A binding site that mixes charges of both signs with small greasy patches is awkward for an antibody. On this target, acidic and basic side chains lie close together around an exposed aromatic ring and a few short nonpolar residues. A contacting side chain must therefore suit its immediate neighbour, because a group that satisfies one target residue may be wasted, or repelled, a few ångströms away. The target is a periplasmic binding protein domain-containing protein from an Acidobacteriota bacterium, and the binder is an antibody Fv with one heavy and one light variable domain. Every structure and every binding outcome described here is a computed prediction, and none is a laboratory result.

Target sequence: MICRMKRLRVVVSLITQDNDFQVEQAAAAEDAARKLGVDVEILYADSDSIQQSQQVLSFVKAKPESRPDGIILEPVGGPALPQVARAAVAENIAWVVLNRDIGYVKELRNKFSAPFFL

Starting binder, heavy and light chains: VH: EVQLQQSGPELVKPGASVKISCKASGYTDTFQHFNWVKQSPEKSLEWIGEMKELILKATYNQNFKAKATLTVDQSSSTAYMQLKSLTSEDSAVYYCARLFRPFIFSNPPEPDVWGTGTTVTVSS VL: DIQMTQSPASLSASVGATVTITCRTSENLGIRVAWYQQRQGKSPQLLVYAVDNLADGVPSRFSGSGSGTQYSLKINSLQSEDVARYYCQHHGYRHVTFGGGTQLEIK

Computed backbone of the complex, before any changes:
């Protein structure tokens, strides 16, 4: 008998892969996801806020089976994509904004332990 | 089960272009990450790039940025790779694949899936 | 650029032997290392992912290990169907790299 269990799925939207800080954040997010049994998708906006919005919105508007349970956003520029955030919350997608890096491992463990945090 | 169906073998002249297709099938509602891999006659494997179907974003190995163009038709879940300015060094087997990533989105959890390969032969 | 140097390039061993293939890397790859088997005339198939997890359907005689810059694939109780070419692989955030491969033969 094969039992398929649905894992929580989190999208992590980062600004770029072009510096060591962002690379370490992505690695920490994947390590935390492995330890917590959570699926993670890392997106890079290439420092383009319009691209970030389009990428994240594609996940919010995906079919329910492809939709994430949560989104962690490191916003490009100032705004934290308020229109996309409202769309995500309307679909019961947890929305978390990173304003300052304090370590993805610690923050991800907290968020994955309490799904649907905003 | 997810399958990747690749287009058939190509025999082309130097300087020409070729476009290889890869159709995903198997009753899945999840998005695909279409990877392309070159296998030389010496059996080395080189990753060419990845098309993330859901967000229409291609990422390339820098060694292939001038050689390859990746596209996808979301309505048919068919990925394409165009190779241009072909030389004898481009003669290889080209695979499309959904490469396993730890903790990547899949529903159900995805196995690694490879196409059967497309042989491209550039005449000398 | 990440480099993955696989050794040995070829290897011959008797049925029942234990063999080890090593992949050395130019930088710490963490858990993002996999191993592939390619039988002649076939597509590559995943054997091990995230360093030490067996893919579904892979016999338990295969195992992976390693950390930092050195990773290994071990095959216990070698069988005739294990004749294949083996590759280590790194699946990074925006780049995938394969090792040069190891051809395994039976004596």
């Amino acid at each position: 008998m094969i039992c398929r269990m649905k894992r929580l799925r989190v999208v992590v939207s980062l600004i770029t892969q072009d510096n060591d800080f962002q690379v370490e954040q992505a690695a920490a997010a994947e390590d935390a996801a492995r330890k917590l049994g959570v699926d993670v998708e890392i997106l890079y906006a290439d420092s383009d806020s319009i691209q970030q919005s389009q990428q994240v919105l594609s996940f919010v508007k995906a079919k329910p089976e492809s939709r994430p349970d949560g989104i962690i956003l490191e916003p490009v520029g100032g705004p934290a994509l308020p229109q996309v955030a409202r769309a995500a919350v309307a679909e019961n997608i947890a929305w978390v904004v990173l304003n300052r890096d304090i370590g993805y491992v610690k923050e991800l463990r907290n968020k994955f332990s309490a799904p649907f945090f905003l | 089960e997810v399958q990747l169906q690749q287009s058939g073998p190509e025999l082309v002249k130097p300087g020409a272009s070729v476009k290889i297709s890869c159709k995903a099938s198997g009753y899945t509602d999840t998005f695909q990450h279409f990877n392309w891999v070159k296998q030389s006659p010496e059996k080395s494997l080189e990753w060419i790039g990845e098309m993330k179907e859901l967000i229409l974003k291609a990422t390339y190995n820098q060694n292939f940025k001038a050689k390859a163009t990746l596209t996808v038709d979301q309505s048919s879940s068919t990925a394409y790779m165009q190779l241009k300015s072909l030389t004898s060094e481009d003669s290889a087997v080209y695979y499309c694949a959904r490469l396993f990533r730890p903790f990547i989105f899949s529903n159900p959890p995805e196995p690694d899936v490879w196409g059967t390969g497309t042989t491209v032969t550039v005449s000398s | 650029d990440i480099q993955m140097t696989q050794s040995p390039a070829s290897l011959s061993a008797s049925v029942g032997a234990t063999v080890t293939i090593t992949c050395r890397t130019s930088e710490n790859l963490g858990i993002r290392v996999a191993w592939y088997q390619q039988r002649q005339g076939k597509s590559p198939q995943l054997l091990v992912y995230a360093v030490d997890n067996l893919a579904d359907g892979v016999p338990s005689r295969f195992s992976g290990s390693g950390s930092g810059t050195q990773y290994s694939l071990k095959i216990n109780s070698l069988q005739s169907e294990d004749v294949a070419r083996y590759y280590c692989q790194h699946h990074g955030y925006r780049h995938v790299t394969f090792g040069g491969g190891t051809q395994l033969e039976i004596k």

Residues are numbered sequentially along each chain, not by an antibody numbering scheme. In the starting model, heavy-chain F103 lies against target R7, A33, R34, V38 and D39 and pairs backbone to backbone with V40. Heavy-chain F31, L54 and I55 gather around target F59, while heavy-chain K52 and K57 form salt bridges with target E41 and D46. On the light chain, R32 pairs with target E30, I31 rests on R34, and Y93 covers A26 and A27. Each round below alters one or two binder residues and compares the result with the incumbent, the best design so far.

The first round joins heavy-chain I55N + light-chain D52V. I55 sits in CDR-H2 and packs against target Q55 and F59; D52, in CDR-L2, has no steady target contact. The pair ranks worse than the starting design, which remains the incumbent. Neither new residue is placed with confidence, so the replacement contacts are unknown. A polar asparagine is probably a poorer partner for the F59 ring than isoleucine, though the pairing leaves the share of each change unresolved.

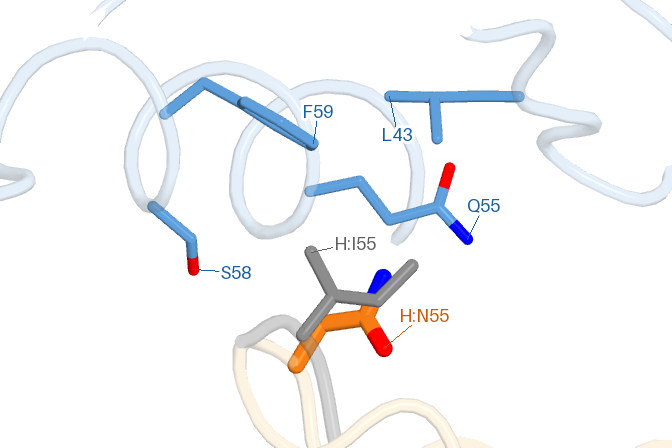
Heavy-chain I55N near target L43, Q55, S58 and F59, laid onto the earlier pose, with the old side chain in grey, the new one in orange and target residues in blue. These views use one predicted model apiece and draw its polar contacts as dashes; the discussion ignores those that don't recur across predictions.

The next round combines heavy-chain L54G + F103Y. L54 in CDR-H2 covers target S58, F59 and A62, and F103 in CDR-H3 makes the broad set of contacts described above. The double variant is predicted to bind more weakly, and the incumbent stands. Again the model offers no reliable placement for either residue. Glycine has no side chain with which to cover F59, which may contribute, but this round cannot separate that loss from the effect of the tyrosine.

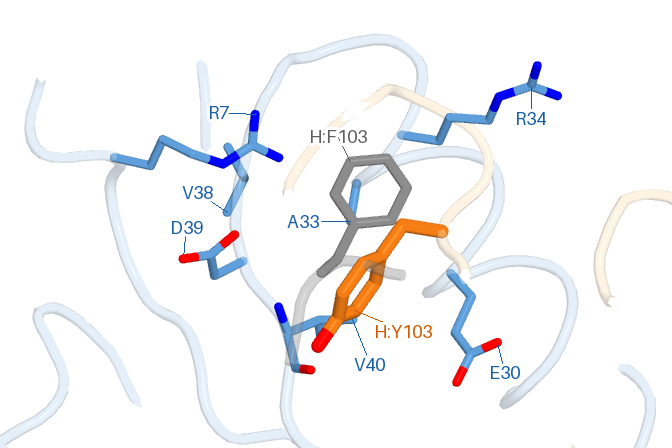
Heavy-chain F103Y near target R7, E30, A33, R34, V38, D39 and V40, laid onto the earlier pose.

Heavy-chain F103Y is then tried alone, replacing the same phenylalanine against the same target residues. On its own it is expected to be a weaker binder than the incumbent, which is retained. The tyrosine's contacts cannot be read with confidence. Since the two side chains differ only by a hydroxyl group, the likely difficulty is accommodating that extra polar group where a plain ring sat. L54G is thus not needed to explain a loss in the previous round, although it may have added to it.

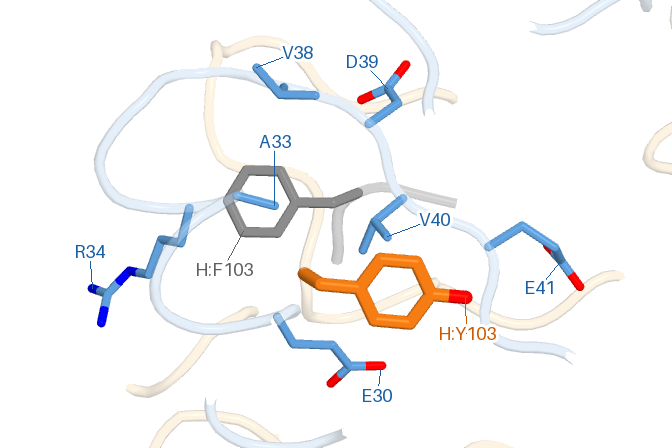
Heavy-chain F103Y as a single change, near target E30, A33, R34, V38, D39, V40 and E41, laid onto the earlier pose.

Heavy-chain K57Q follows. The CDR-H2 lysine hydrogen-bonds through its side chain to the backbone of target Y44 and forms a salt bridge with D46. Predicted binding is essentially unchanged, and the incumbent is kept. Glutamine preserves the hydrogen bond to the Y44 backbone and packs on Y44, but it is neutral and gives up the salt bridge. The pose also shifts: heavy-chain F103 loses contact with target A33 and R34, as does light-chain I31 with R34. The retained hydrogen bond may explain part of the tolerance, though the shift makes the balance hard to read.

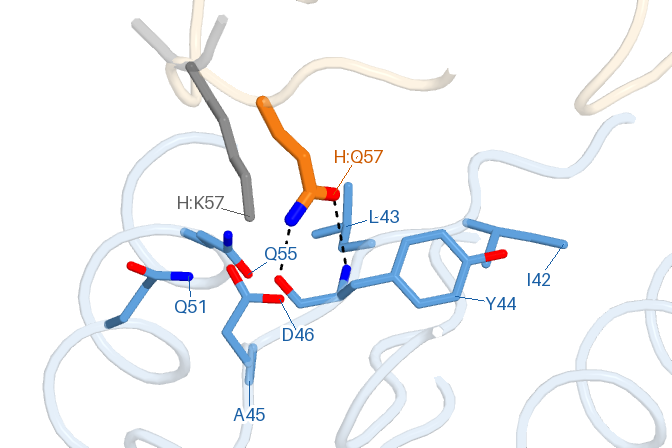
Heavy-chain K57Q near target I42, L43, Y44, A45, D46, Q51 and Q55.

Attention moves to the light chain with R32L. In CDR-L1, R32 forms a salt bridge with target E30. The variant ranks worse than the incumbent, which does not change. No dependable placement is available for the leucine, but an uncharged side chain cannot replace the salt bridge, and that is the simplest explanation.

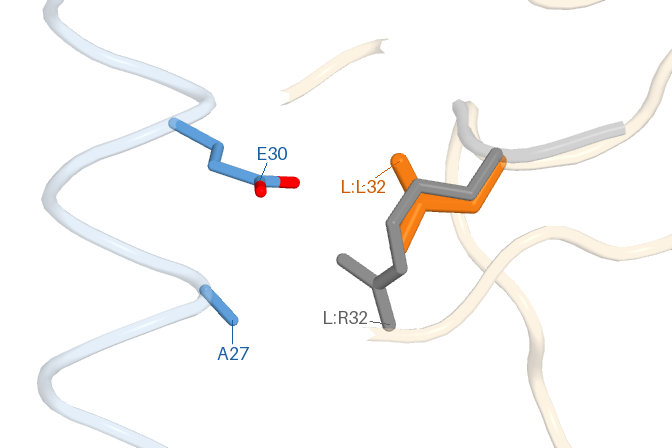
Light-chain R32L near target A27 and E30, laid onto the earlier pose.

Heavy-chain L54V + light-chain R32I come together in the following round. L54 lies over target S58, F59 and A62, and R32 again pairs with E30. The modelled interface deteriorates, so the incumbent holds. Both replacements lack a confident position. Isoleucine, like leucine, cannot pair with E30, which fits the result; whether the shorter valine also costs something is not isolated.

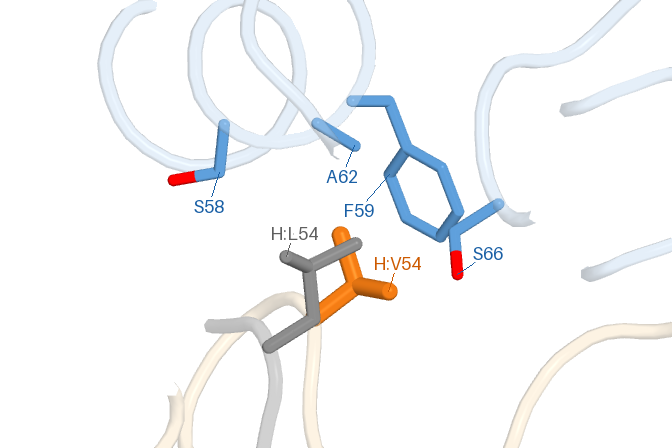
Heavy-chain L54V near target S58, F59, A62 and S66.

Heavy-chain F31N is next. F31, in CDR-H1, packs on target F59. This variant is predicted to bind far more tightly and becomes the new incumbent. N31 still touches F59 and adds a hydrogen bond to E41. Nearby, heavy-chain D29 gains a hydrogen bond and packing with S66, and F103 gains contact with E30. In exchange, F103 leaves A33, F105 leaves E41, and light-chain I31 leaves R34. The likely advantage is that an amide can hydrogen-bond to the acidic E41, which a phenyl ring cannot do.

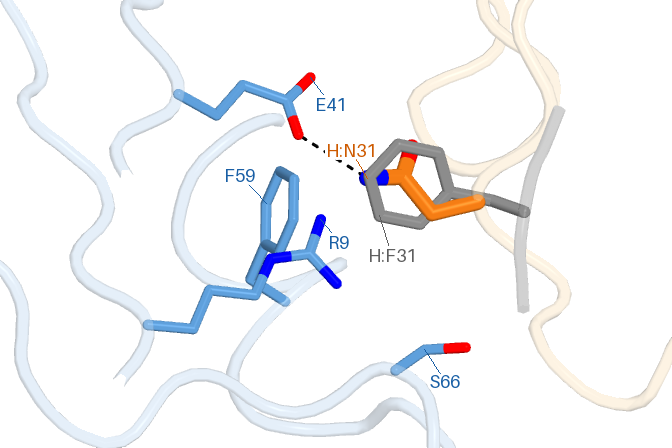
Heavy-chain F31N near target R9, E41, F59 and S66.

Against this new incumbent, heavy-chain I104S is tested. I104 in CDR-H3 packs on target D39. The ranking hardly moves, and the change is not carried forward. Serine makes only marginal contact with D39 and V40. A hydrocarbon side chain beside a charged aspartate may contribute little, so trimming it would cost little.

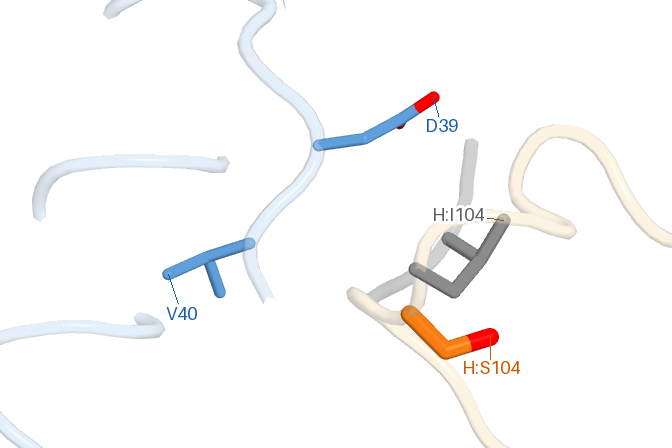
Heavy-chain I104S near target D39 and V40.

Light-chain R32Y returns to the arginine that pairs with target E30. The variant ranks far worse, and the incumbent remains. The tyrosine has no trustworthy placement. It is aromatic and polar but uncharged, so the missing salt bridge is again the most economical explanation.

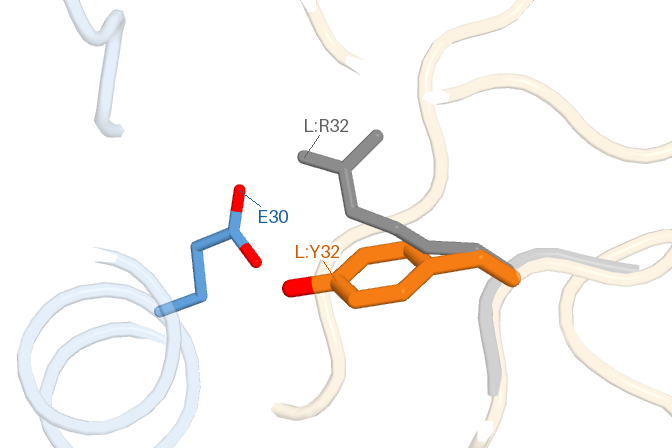
Light-chain R32Y near target E30, laid onto the earlier pose.

In heavy-chain D29S, the CDR-H1 aspartate being replaced forms a salt bridge with target R9 and both hydrogen-bonds to and packs on S66. Predicted binding is about the same, and the incumbent continues. Serine keeps the hydrogen bond to S66 but not the other contacts. That surviving bond may be enough to hold the prediction level.

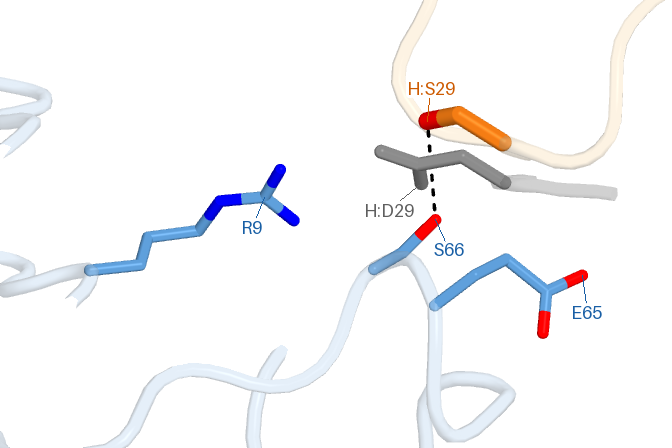
Heavy-chain D29S near target R9, E65 and S66.

Two positions seen before are then altered together, as heavy-chain F103Y + light-chain R32Y. In the incumbent, F103 packs on target E30 and V40 and keeps its backbone pairing with V40, while R32 holds its salt bridge with E30. The double variant is expected to be a far weaker binder and is set aside. Neither tyrosine is confidently placed. Losing the charge opposite E30 could account for much of this, since R32Y alone gave a similarly large loss; any further penalty from F103Y cannot be measured here.

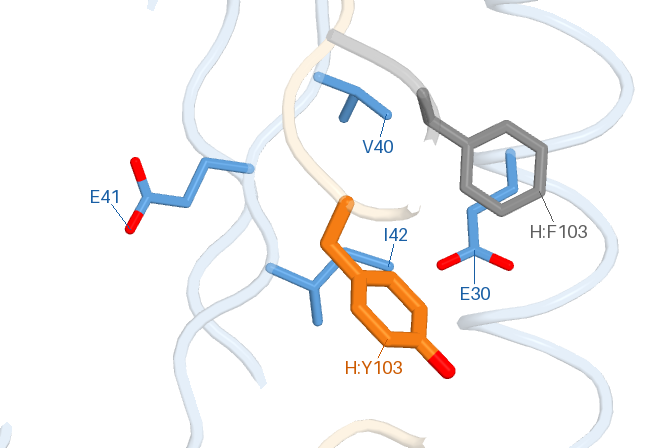
Heavy-chain F103Y near target E30, V40, E41 and I42, laid onto the earlier pose.

The next pair is heavy-chain T30D + light-chain I31D. T30 in CDR-H1 hydrogen-bonds to target S66 through both its backbone and its side chain; I31 in CDR-L1 only grazes R34. Together the changes improve the predicted binding, and the double variant becomes the incumbent. Heavy-chain D30 keeps both bonds to S66, packs on K63 and reaches the K63 backbone with its side chain. Light-chain D31 forms a salt bridge with R34. Elsewhere, heavy-chain D29 trades S66 for E65, light-chain R94 gains a hydrogen bond to the Q17 backbone, and Y93 loses one to the A27 backbone. Both aspartates place negative charge near a basic target residue, which plausibly helps, but the gain cannot be divided between them.

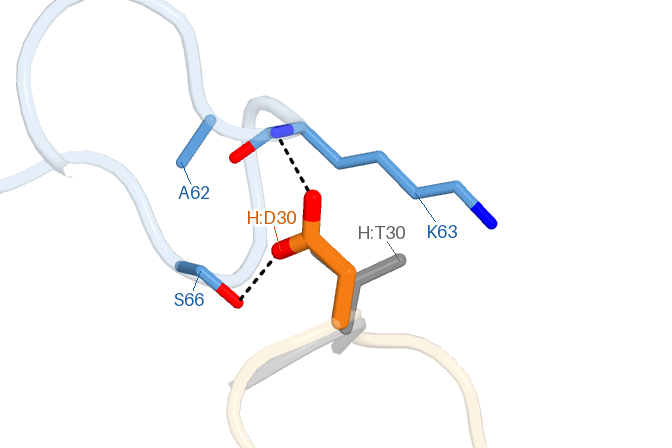
Heavy-chain T30D near target A62, K63 and S66.

Heavy-chain I104S is repeated in this new context, where I104 still packs on target D39. Once more the ranking is about the same, and the incumbent stays. Serine again has only slight contact with D39 and V40, while F103 exchanges E30 for R7. The contact at position 104 seems dispensable in either background.

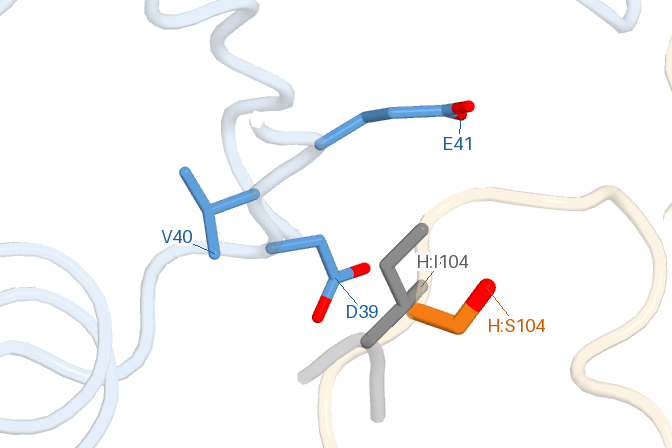
Heavy-chain I104S in the later incumbent, near target D39, V40 and E41.

Heavy-chain D30T + light-chain D31E revisit the two aspartates. D30 contacts target K63 and S66, and D31 pairs with R34. This combination ranks worse, leaving the incumbent in place. T30 keeps its bonds to S66 but loses K63, whereas E31 retains the salt bridge with R34. Heavy-chain D29 moves from E65 to S66, and light-chain Y93 gains a hydrogen bond to E30. The lost K63 contacts are a reasonable suspect, although the longer glutamate may also play a part.

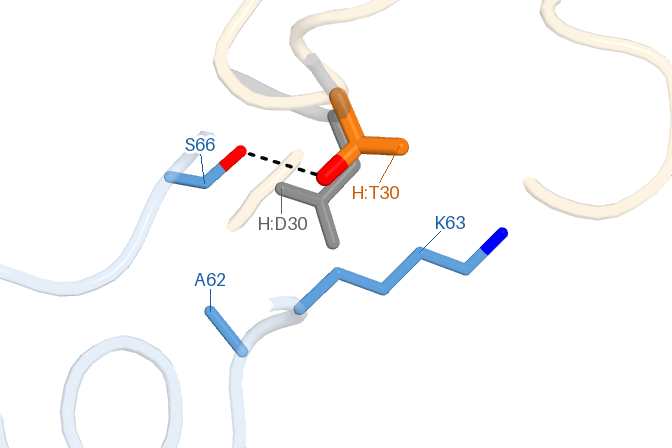
Heavy-chain D30T near target A62, K63 and S66.

Heavy-chain S106N changes a CDR-H3 residue with only faint contact to target R7 and D39. Predicted binding is unchanged for practical purposes, and the incumbent is retained. Asparagine still just reaches R7, while heavy-chain D30 adds packing on A62. A residue with so little contact probably has little influence.

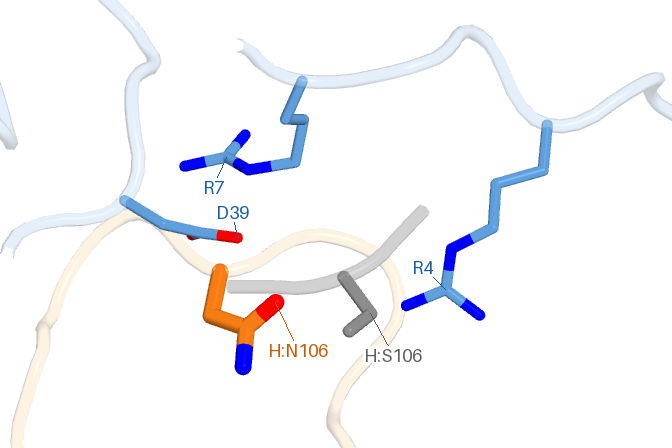
Heavy-chain S106N near target R4, R7 and D39, with the old binder laid onto the new pose.

The best design overall therefore carries heavy-chain T30D and F31N with light-chain I31D. It ranks far better than the starting design, and its modelled interface is held with moderate confidence.

Final binder, heavy and light chains: VH: EVQLQQSGPELVKPGASVKISCKASGYTDDNQHFNWVKQSPEKSLEWIGEMKELILKATYNQNFKAKATLTVDQSSSTAYMQLKSLTSEDSAVYYCARLFRPFIFSNPPEPDVWGTGTTVTVSS VL: DIQMTQSPASLSASVGATVTITCRTSENLGDRVAWYQQRQGKSPQLLVYAVDNLADGVPSRFSGSGSGTQYSLKINSLQSEDVARYYCQHHGYRHVTFGGGTQLEIK

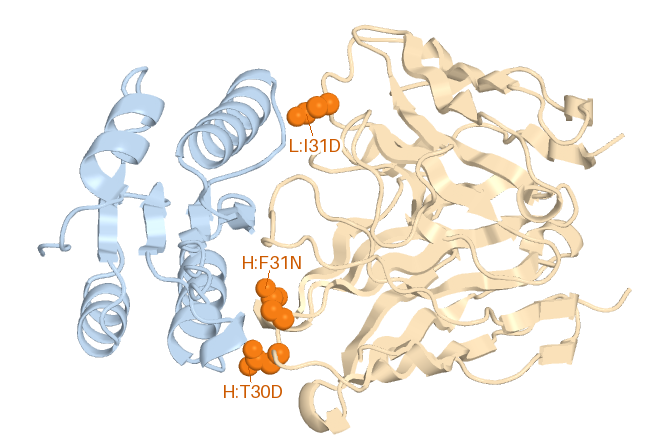
The whole final complex, with the target in pale blue, the binder in pale orange and the side chains that differ from the start as orange spheres.

What this target wants, so far as the predictions show, is a polar and charged rim matched residue by residue around a nonpolar core. At heavy-chain 31 they favour asparagine, a side chain able to hydrogen-bond with target E41 while still touching F59. At light-chain 32 they favour a positive charge opposite E30: leucine and tyrosine each rank worse alone, and isoleucine does so in a pair. Aspartates at heavy-chain 30 and light-chain 31, near K63 and R34, are favoured as a pair, with their separate worth unknown.

In the core, heavy-chain 103 should stay phenylalanine rather than tyrosine. Keeping nonpolar side chains at heavy-chain 54 and 55 around F59 is sensible but less certain, because changes there were only tried alongside others. Heavy-chain 29, 57, 104 and 106 tolerate the substitutions tested, which makes them reasonable places to adjust other properties. The main things to avoid are removing the charge that faces E30 and adding a hydroxyl to the ring at 103.